A binder for this site on an Actinomycetota N-acetyltransferase domain-containing protein had to grip a surface made mostly of loops. Prolines, glycines and alanines offered small nonpolar patches and backbone groups, with a few charged side chains among them. The chemical problem was to cover those patches without burying polar groups that had no partner.

Target sequence: MNVVLREATPADLDAVVEVFLACWRGSYAAVLPQSLVASISDERAVEMWTRALGSARGHTVVADDGERILGLTRWEVSGAAGQVHSLYVSPVAQGSGLGTRLLDHAEDAFVQQRVTSATLWVFAANGPSVGFYRSRGWRPDGATRVEPEFGQPELRLRKDLREGEPG

The starting design was an 87-residue helical minibinder: SLSSEEEEEIRAKFKKVVKEINAIYAQLMLQVYEEDNEESKELEKRYKALFKILIAIQDLAQTDPKTALKKAKILKKVFEKLLKARQ

In silico complex, binder last:
């Protein structure tokens, strides 16, 4: 499978929404209340991703195999701090290592922009995602939240990206 | 046969109880993920099983908020006891 990671364009909107909804209505539905899952309609997802793709503050990168978008990540940099906002892999591409490739891409961009510390939020109930991020060196930093939009508990994970001296 | 006003009050109380349970669950799971040992993995299974009960109660609340509120109050006491045991 020849998969290229590239910046999303407005032409990718429908494909990005499709990947997001497949993840949201699939694996997220297994760990979140049904009413929350249903609250993100097709129209709401389009609005969310139109805003994300139009934002000057961040970058959306898609995994493109030449026929379809198989995954995406969205992240931003503010000074020496980075934040991963989104990481979604289409169900048809799960287990292929694509999640690692997308996350590595964001982390490489953080290092290139001299980010020293990066964070992300993950639902506390989403053990598989916590496990994935931990296997990539992300660790809970003690912060928790419940956003009004979702009403579900989240944990902040952090990764130290500072270069060390050779020992 | 709940009036509109009675249902609104029950749903508001339910939302408050759920928010309280969610806050406790976040604290418990933070400790589980920070410790990451065999004991914490066993606690994780227990906390997640109880959290699935909350998920089911939230789904019930869509059609029977009065019963959901009663069940949520009982579950909150369980979560409060678990948090106290970890302090």
């Amino acid at each position: 499978m020849n998969v290229v990671l590239r910046e999303a364009t407005p032409a990718d909107l429908d494909a990005v929404v499709e990947v997001f909804l497949a993840c949201w209505r699939g694996s997220y539905a297994a760990v979140l209340p049904q009413s929350l899952v249903a609250s993100i309609s097709d129209e709401r997802a389009v609005e969310m991703w139109t805003r994300a793709l139009g934002s000057a503050r961040g970058h959306t990168v898609v995994a493109d195999d030449g026929e379809r978008i198989l995954g995406l990540t969205r992240w931003e940099v503010s000074g020496a701090a980075g934040q991963v906002h989104s990481l979604y892999v289409s169900p048809v591409a799960q287990g292929s290592g694509l999640g690692t490739r997308l996350l590595d891409h964001a982390e490489d961009a953080f290092v290139q922009q001299r980010v020293t510390s990066a964070t992300l939020w993950v639902f506390a109930a989403n053990g598989p995602s916590v496990g994935f991020y931990r296997s990539r060196g992300w660790r809970p930093d003690g912060a928790t939240r419940v956003e009004p939009e979702f009403g579900q508990p989240e944990l902040r994970l952090r990764k130290d990206l500072r270069e060390g001296e050779p020992g | 046969s709940l009036s509109s006003e009675e249902e609104e009050e029950i749903r508001a109380k339910f939302k408050k109880v759920v928010k309280e349970i969610n806050a406790i669950y976040a604290q418990l799971m933070l400790q589980v993920y920070e410790e990451d040992n065999e004991e914490s993995k066993e606690l994780e299974k227990r906390y997640k099983a109880l959290f699935k009960i909350l998920i089911a109660i939230q789904d019930l609340a869509q059609t029977d908020p009065k019963t959901a509120l009663k069940k949520a109050k009982i579950l909150k006491k369980v979560f409060e006891k678990l948090l106290k045991a970890r302090q």

None of these binders was made or assayed, so every structure and outcome here is computed.

In the starting model, the binder's first helix laid Y25 and M29 against target A124, L30 against target P140 and G142, and Y33 against target V130 and L155. Its second helix reached target A125 and P153 through F51 and ran along the target's V31 to S35.

## Mutant 1: K73R

In the K73R mutant, predicted recognition of the target was intact. This position lay on the binder's third helix, where neither positively charged side chain made steady contact with the target. The swap was not kept.

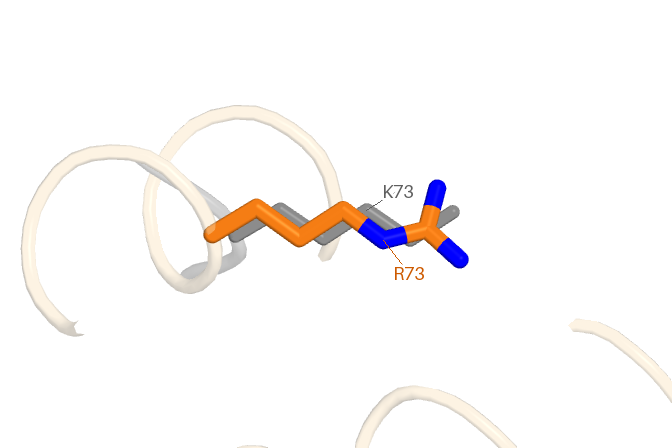
K73R, with the old side chain gray and the new one orange; target residues, blue in these close-ups, are too distant to appear here. Dashes in these pictures mark polar contacts in a single prediction; the text counts only contacts that most of the models share.

## Mutant 2: D36Y

According to the structural model, D36Y left binding essentially unaffected. In the loop after the first helix, binder D36 had formed a salt bridge with target R134. Tyrosine still lay against that arginine but could not pair charges with it, and binder Y33 lost its hydrogen bond to the target's A124 backbone. Contact with the ring may have offset these losses. D36 stayed.

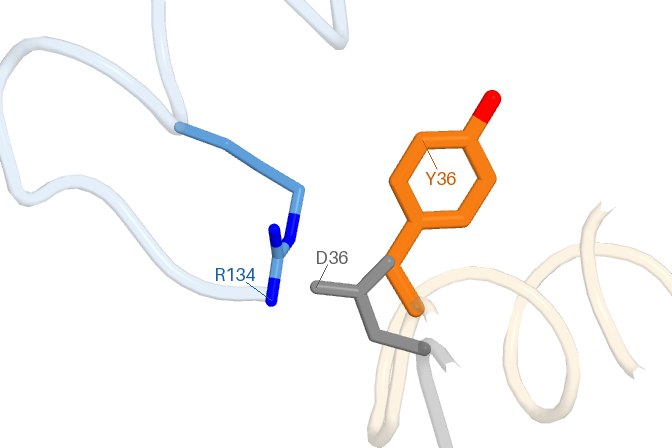
D36Y beside target R134.

## Mutant 3: D59Y

With D59Y, the binder was predicted to rank below the starting design. D59, on the binder's second helix, had hydrogen-bonded to the backbone of target Q34, whereas the mutant could not be placed reliably on the target. A bulky ring probably could not stand in for the short carboxylate, and the swap was dropped.

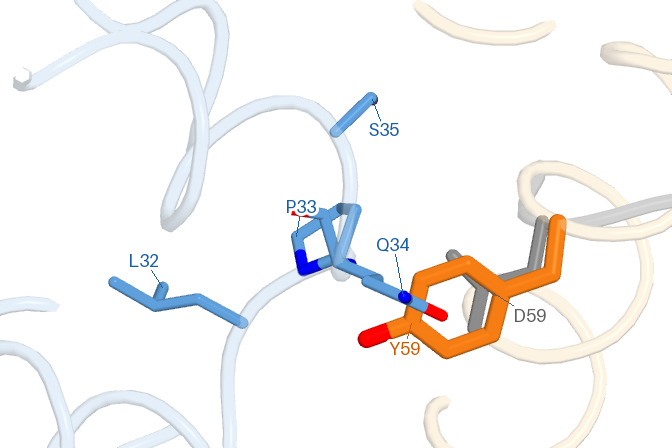
D59Y laid onto the earlier design's pose, near target L32, P33, Q34 and S35.

## Mutant 4: Q27Y

Q27Y was computed to be unfavorable for binding. This first-helix glutamine had no steady partner at that stage, and the mutant's binding geometry was uncertain, so the contacts did not explain the decline. The binder kept Q27.

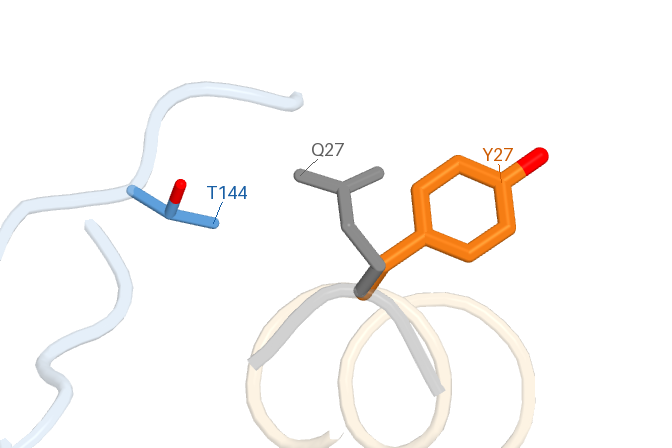
Q27Y near target T144.

## Mutant 5: E34I

When E34I was introduced, predicted binding held steady. At the end of the first helix, the glutamate had only grazed target P140 and G142. Isoleucine settled against P140, a reasonable nonpolar match, and binder Q27 gained a hydrogen bond to target T144. The added contacts brought no clear benefit, and the starting design remained the reference.

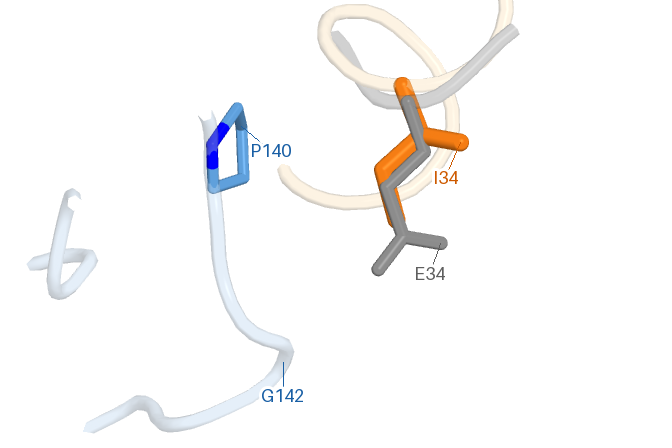
E34I beside target P140 and G142.

## Mutant 6: F51Y

Against the starting design, F51Y was predicted to make a better binder. The second-helix phenylalanine had rested on target A125 and P153, while tyrosine merely brushed target Q152 and P153, so packing did not account for the gain. A more polar ring may have suited the neighboring glutamine better. This mutant became the best design so far.

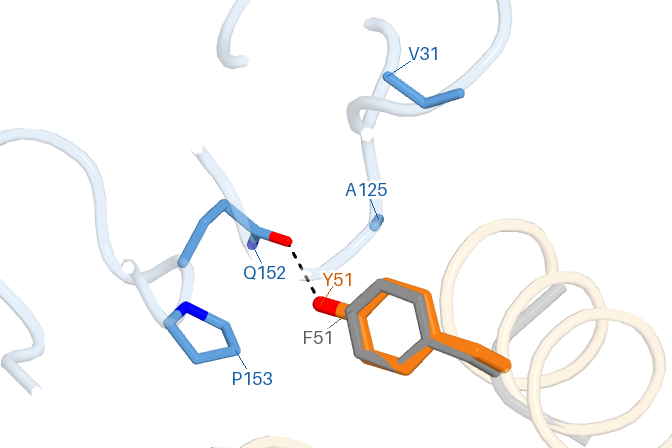
F51Y among target V31, A125, Q152 and P153.

## Mutant 7: K76L

The K76L mutant recognized the target about as well in the model. It traded a charge for a greasy side chain on the third helix, but neither residue engaged the target consistently. The lysine was retained.

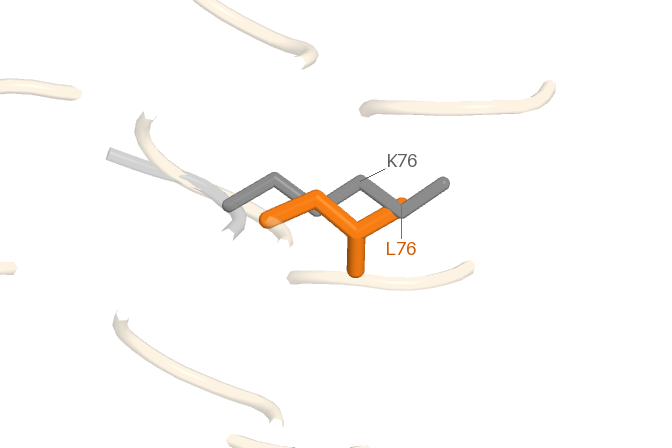
K76L, with no target residue near enough to draw.

## Mutant 8: Q58L

The structural model indicated that Q58L sharply decreased binding. Binder Q58, on the second helix, had touched target P33 at the start but had no steady contact in the best design so far. With leucine, no trustworthy binding arrangement emerged. The position may need a polar group, though the contacts did not explain so large a loss. The swap was discarded.

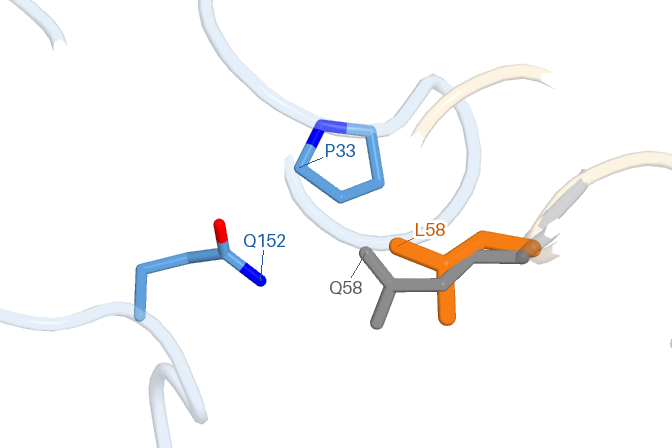
Q58L laid onto the earlier design's pose, near target P33 and Q152.

## Mutant 9: E8K and K19Y

With E8K and K19Y together, the binder ranked above the best design so far in predicted binding. Both lay on the first helix, and neither original residue had a steady partner. K8 still had none, but Y19 lay across target V146, E147 and P148. Binder F14 also gained contact with target F150, and binder K15 formed a salt bridge with target E149.

The broad ring plausibly extended the interface along this target loop, since aromatics sit well against proline and valine. Neither swap was tried alone, however, so the credit could not be divided. Both were carried forward.

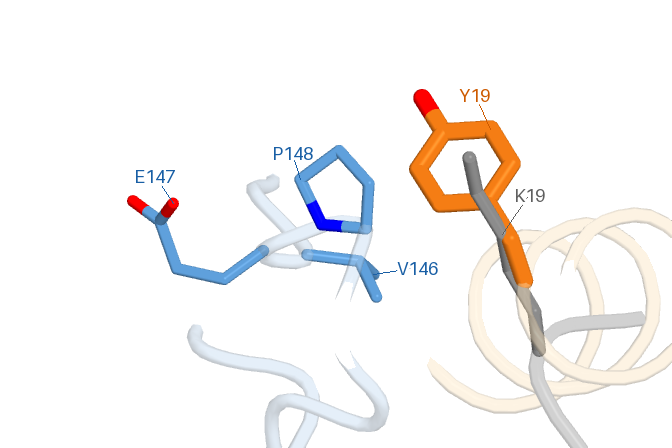
K19Y beside target V146, E147 and P148.

## Mutant 10: Y25F

Y25F was favorable for modelled binding. By then, the first-helix tyrosine only skimmed target P153. Phenylalanine nestled against target A124, A125 and P153, and binder Y51 also closed onto that proline. Removing the hydroxyl probably let the ring settle among side chains that could offer it no hydrogen bond. F25 joined the best design so far.

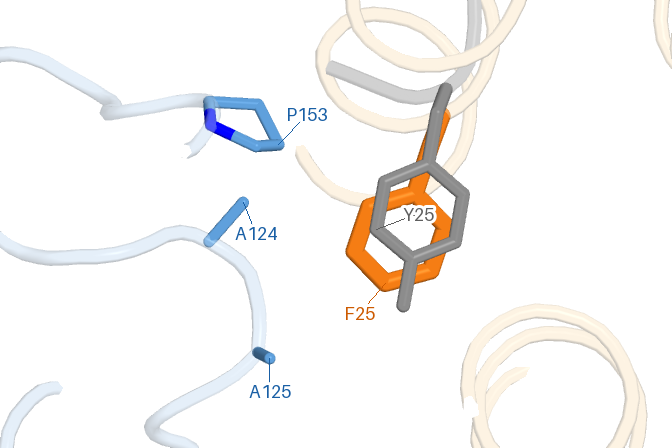
Y25F among target A124, A125 and P153.

## Mutant 11: Y19K and L30A

Introducing Y19K and L30A gave much looser predicted binding. Restoring lysine at binder position 19 removed the contact with target V146. Further along the first helix, L30 had covered target P140, G142 and T144, whereas alanine scarcely reached target L155. The hydrogen bond from binder Q27 to target T144, present by this stage, also disappeared. Lost nonpolar packing at two places was a likely cause, though their shares were unknown. Neither swap was kept.

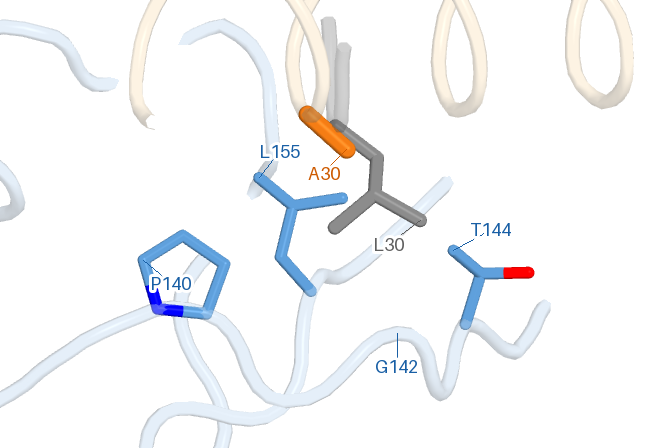
L30A near target P140, G142, T144 and L155.

## Mutant 12: E44Q

Compared with the best design so far, E44Q was predicted to leave a poorer binder. The second-helix glutamate had lightly touched target G127, and glutamine made no steady contact. So faint a contact explained little, although the lost negative charge might have mattered at longer range or within the binder. E44 stayed.

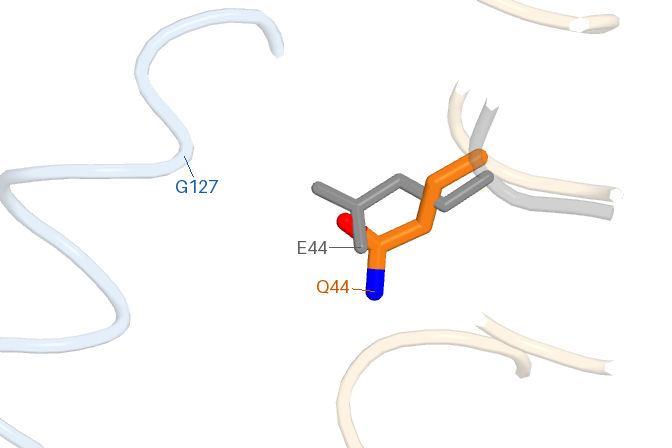
E44Q near target G127.

## Mutant 13: I55K

In the I55K mutant, computed recognition of the target was preserved. Binder I55, on the second helix, had leaned on target V31, L32 and P33, and lysine kept only P33, perhaps through its hydrocarbon stem. Binder Y51, Q58 and D59 also lost contacts with target A125, P33 and Q34, respectively. Why these losses cost so little was unclear. The swap was not adopted.

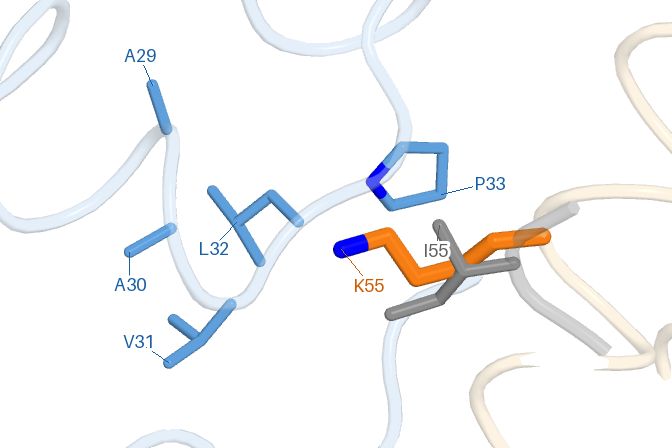
I55K beside target A29 through P33.

## Mutant 14: N37T

As modelled, N37T made no appreciable difference to binding. Both side chains were small and polar, and neither held onto the target from this binder loop. The best design so far kept its asparagine.

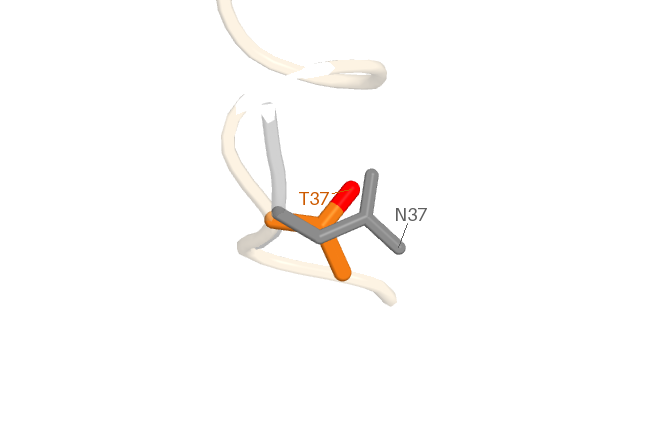
N37T, with no target residue within drawing distance.

## Mutant 15: Y51H

With Y51H, the binder was expected to outrank the best design so far. Binder Y51 had come to rest on target A125 and P153 and to hydrogen-bond with target Q152. Histidine only grazed Q152 and P153. Binder N22 also lost its hydrogen bond to the target's G151 backbone, and binder Q58 left target P33.

The contacts therefore did not explain the gain. One inference fitting phenylalanine, tyrosine and histidine alike was that this position preferred a more polar ring. H51 was carried forward.

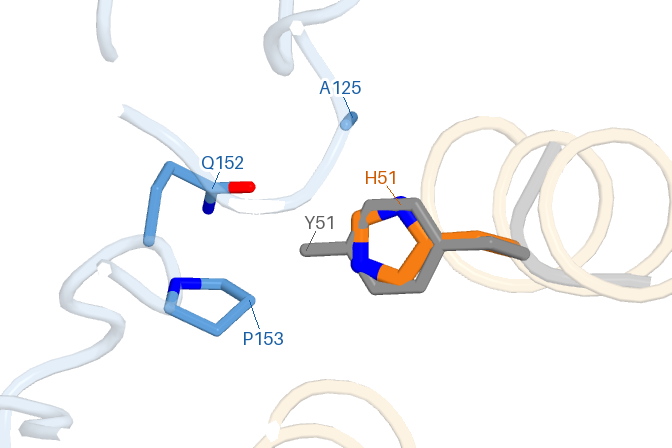
Y51H near target A125, Q152 and P153.

## Mutant 16: L30P

L30P was strongly unfavorable for predicted binding. Leucine had contacted target P140 and G142, and proline met target P140 and L155. Binder N22 regained its hydrogen bond to target G151, but binder F14 lost target F150, and binder K15 lost its packing and salt bridge with target E149. Proline lacks the backbone NH that a helix relies on, so it may have distorted the first helix and displaced those distant residues. L30 was retained.

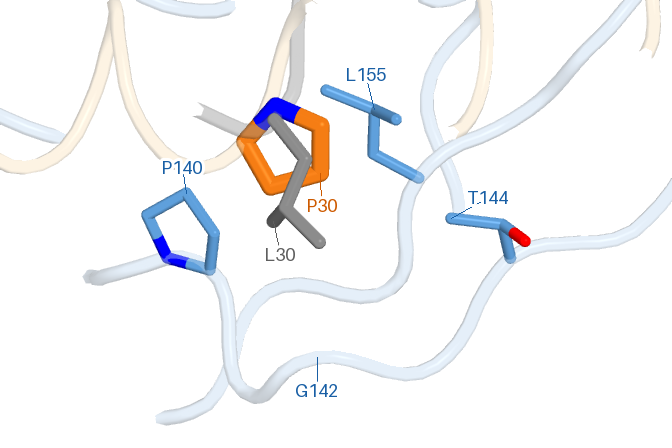
L30P near target P140, G142, T144 and L155.

## What this target wants from a binder

The best design overall was mutant 15, which carried E8K, K19Y, Y25F and F51H. It ranked far above the start in predicted binding, and its interface was modelled with confidence.

Final sequence: SLSSEEEKEIRAKFKKVVYEINAIFAQLMLQVYEEDNEESKELEKRYKALHKILIAIQDLAQTDPKTALKKAKILKKVFEKLLKARQ

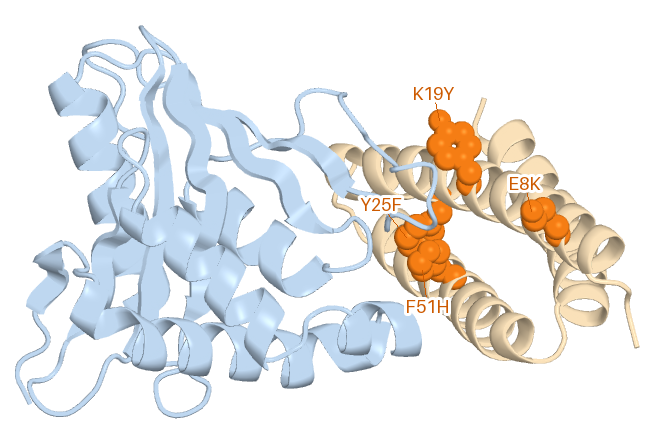
The final complex, with the target pale blue, the binder pale orange and side chains that differ from the start as orange spheres.

The predictions favored an interface carried mainly by the binder's first helix. Aromatic and nonpolar residues F14, V18 and Y19 covered the target's V146 to F150 loop. Binder F25 suited target A124, A125 and P153 better than tyrosine did, binder L30 supplied nonpolar bulk over target P140 and G142, and binder Y33 combined packing with hydrogen bonds to the target backbone. Complementary charges flanked this strip, with binder K15 meeting target E149 and binder D36 meeting target R134.

On the second helix, the models preferred histidine at 51 among the rings tried, and tolerated isoleucine or lysine at 55. They disfavored tyrosine in place of binder Q27 or D59, leucine in place of Q58, glutamine in place of E44, proline at 30, and stripping the packing from 19 and 30 together. Single swaps at 37, 73 and 76, away from the target, brought no predicted gain.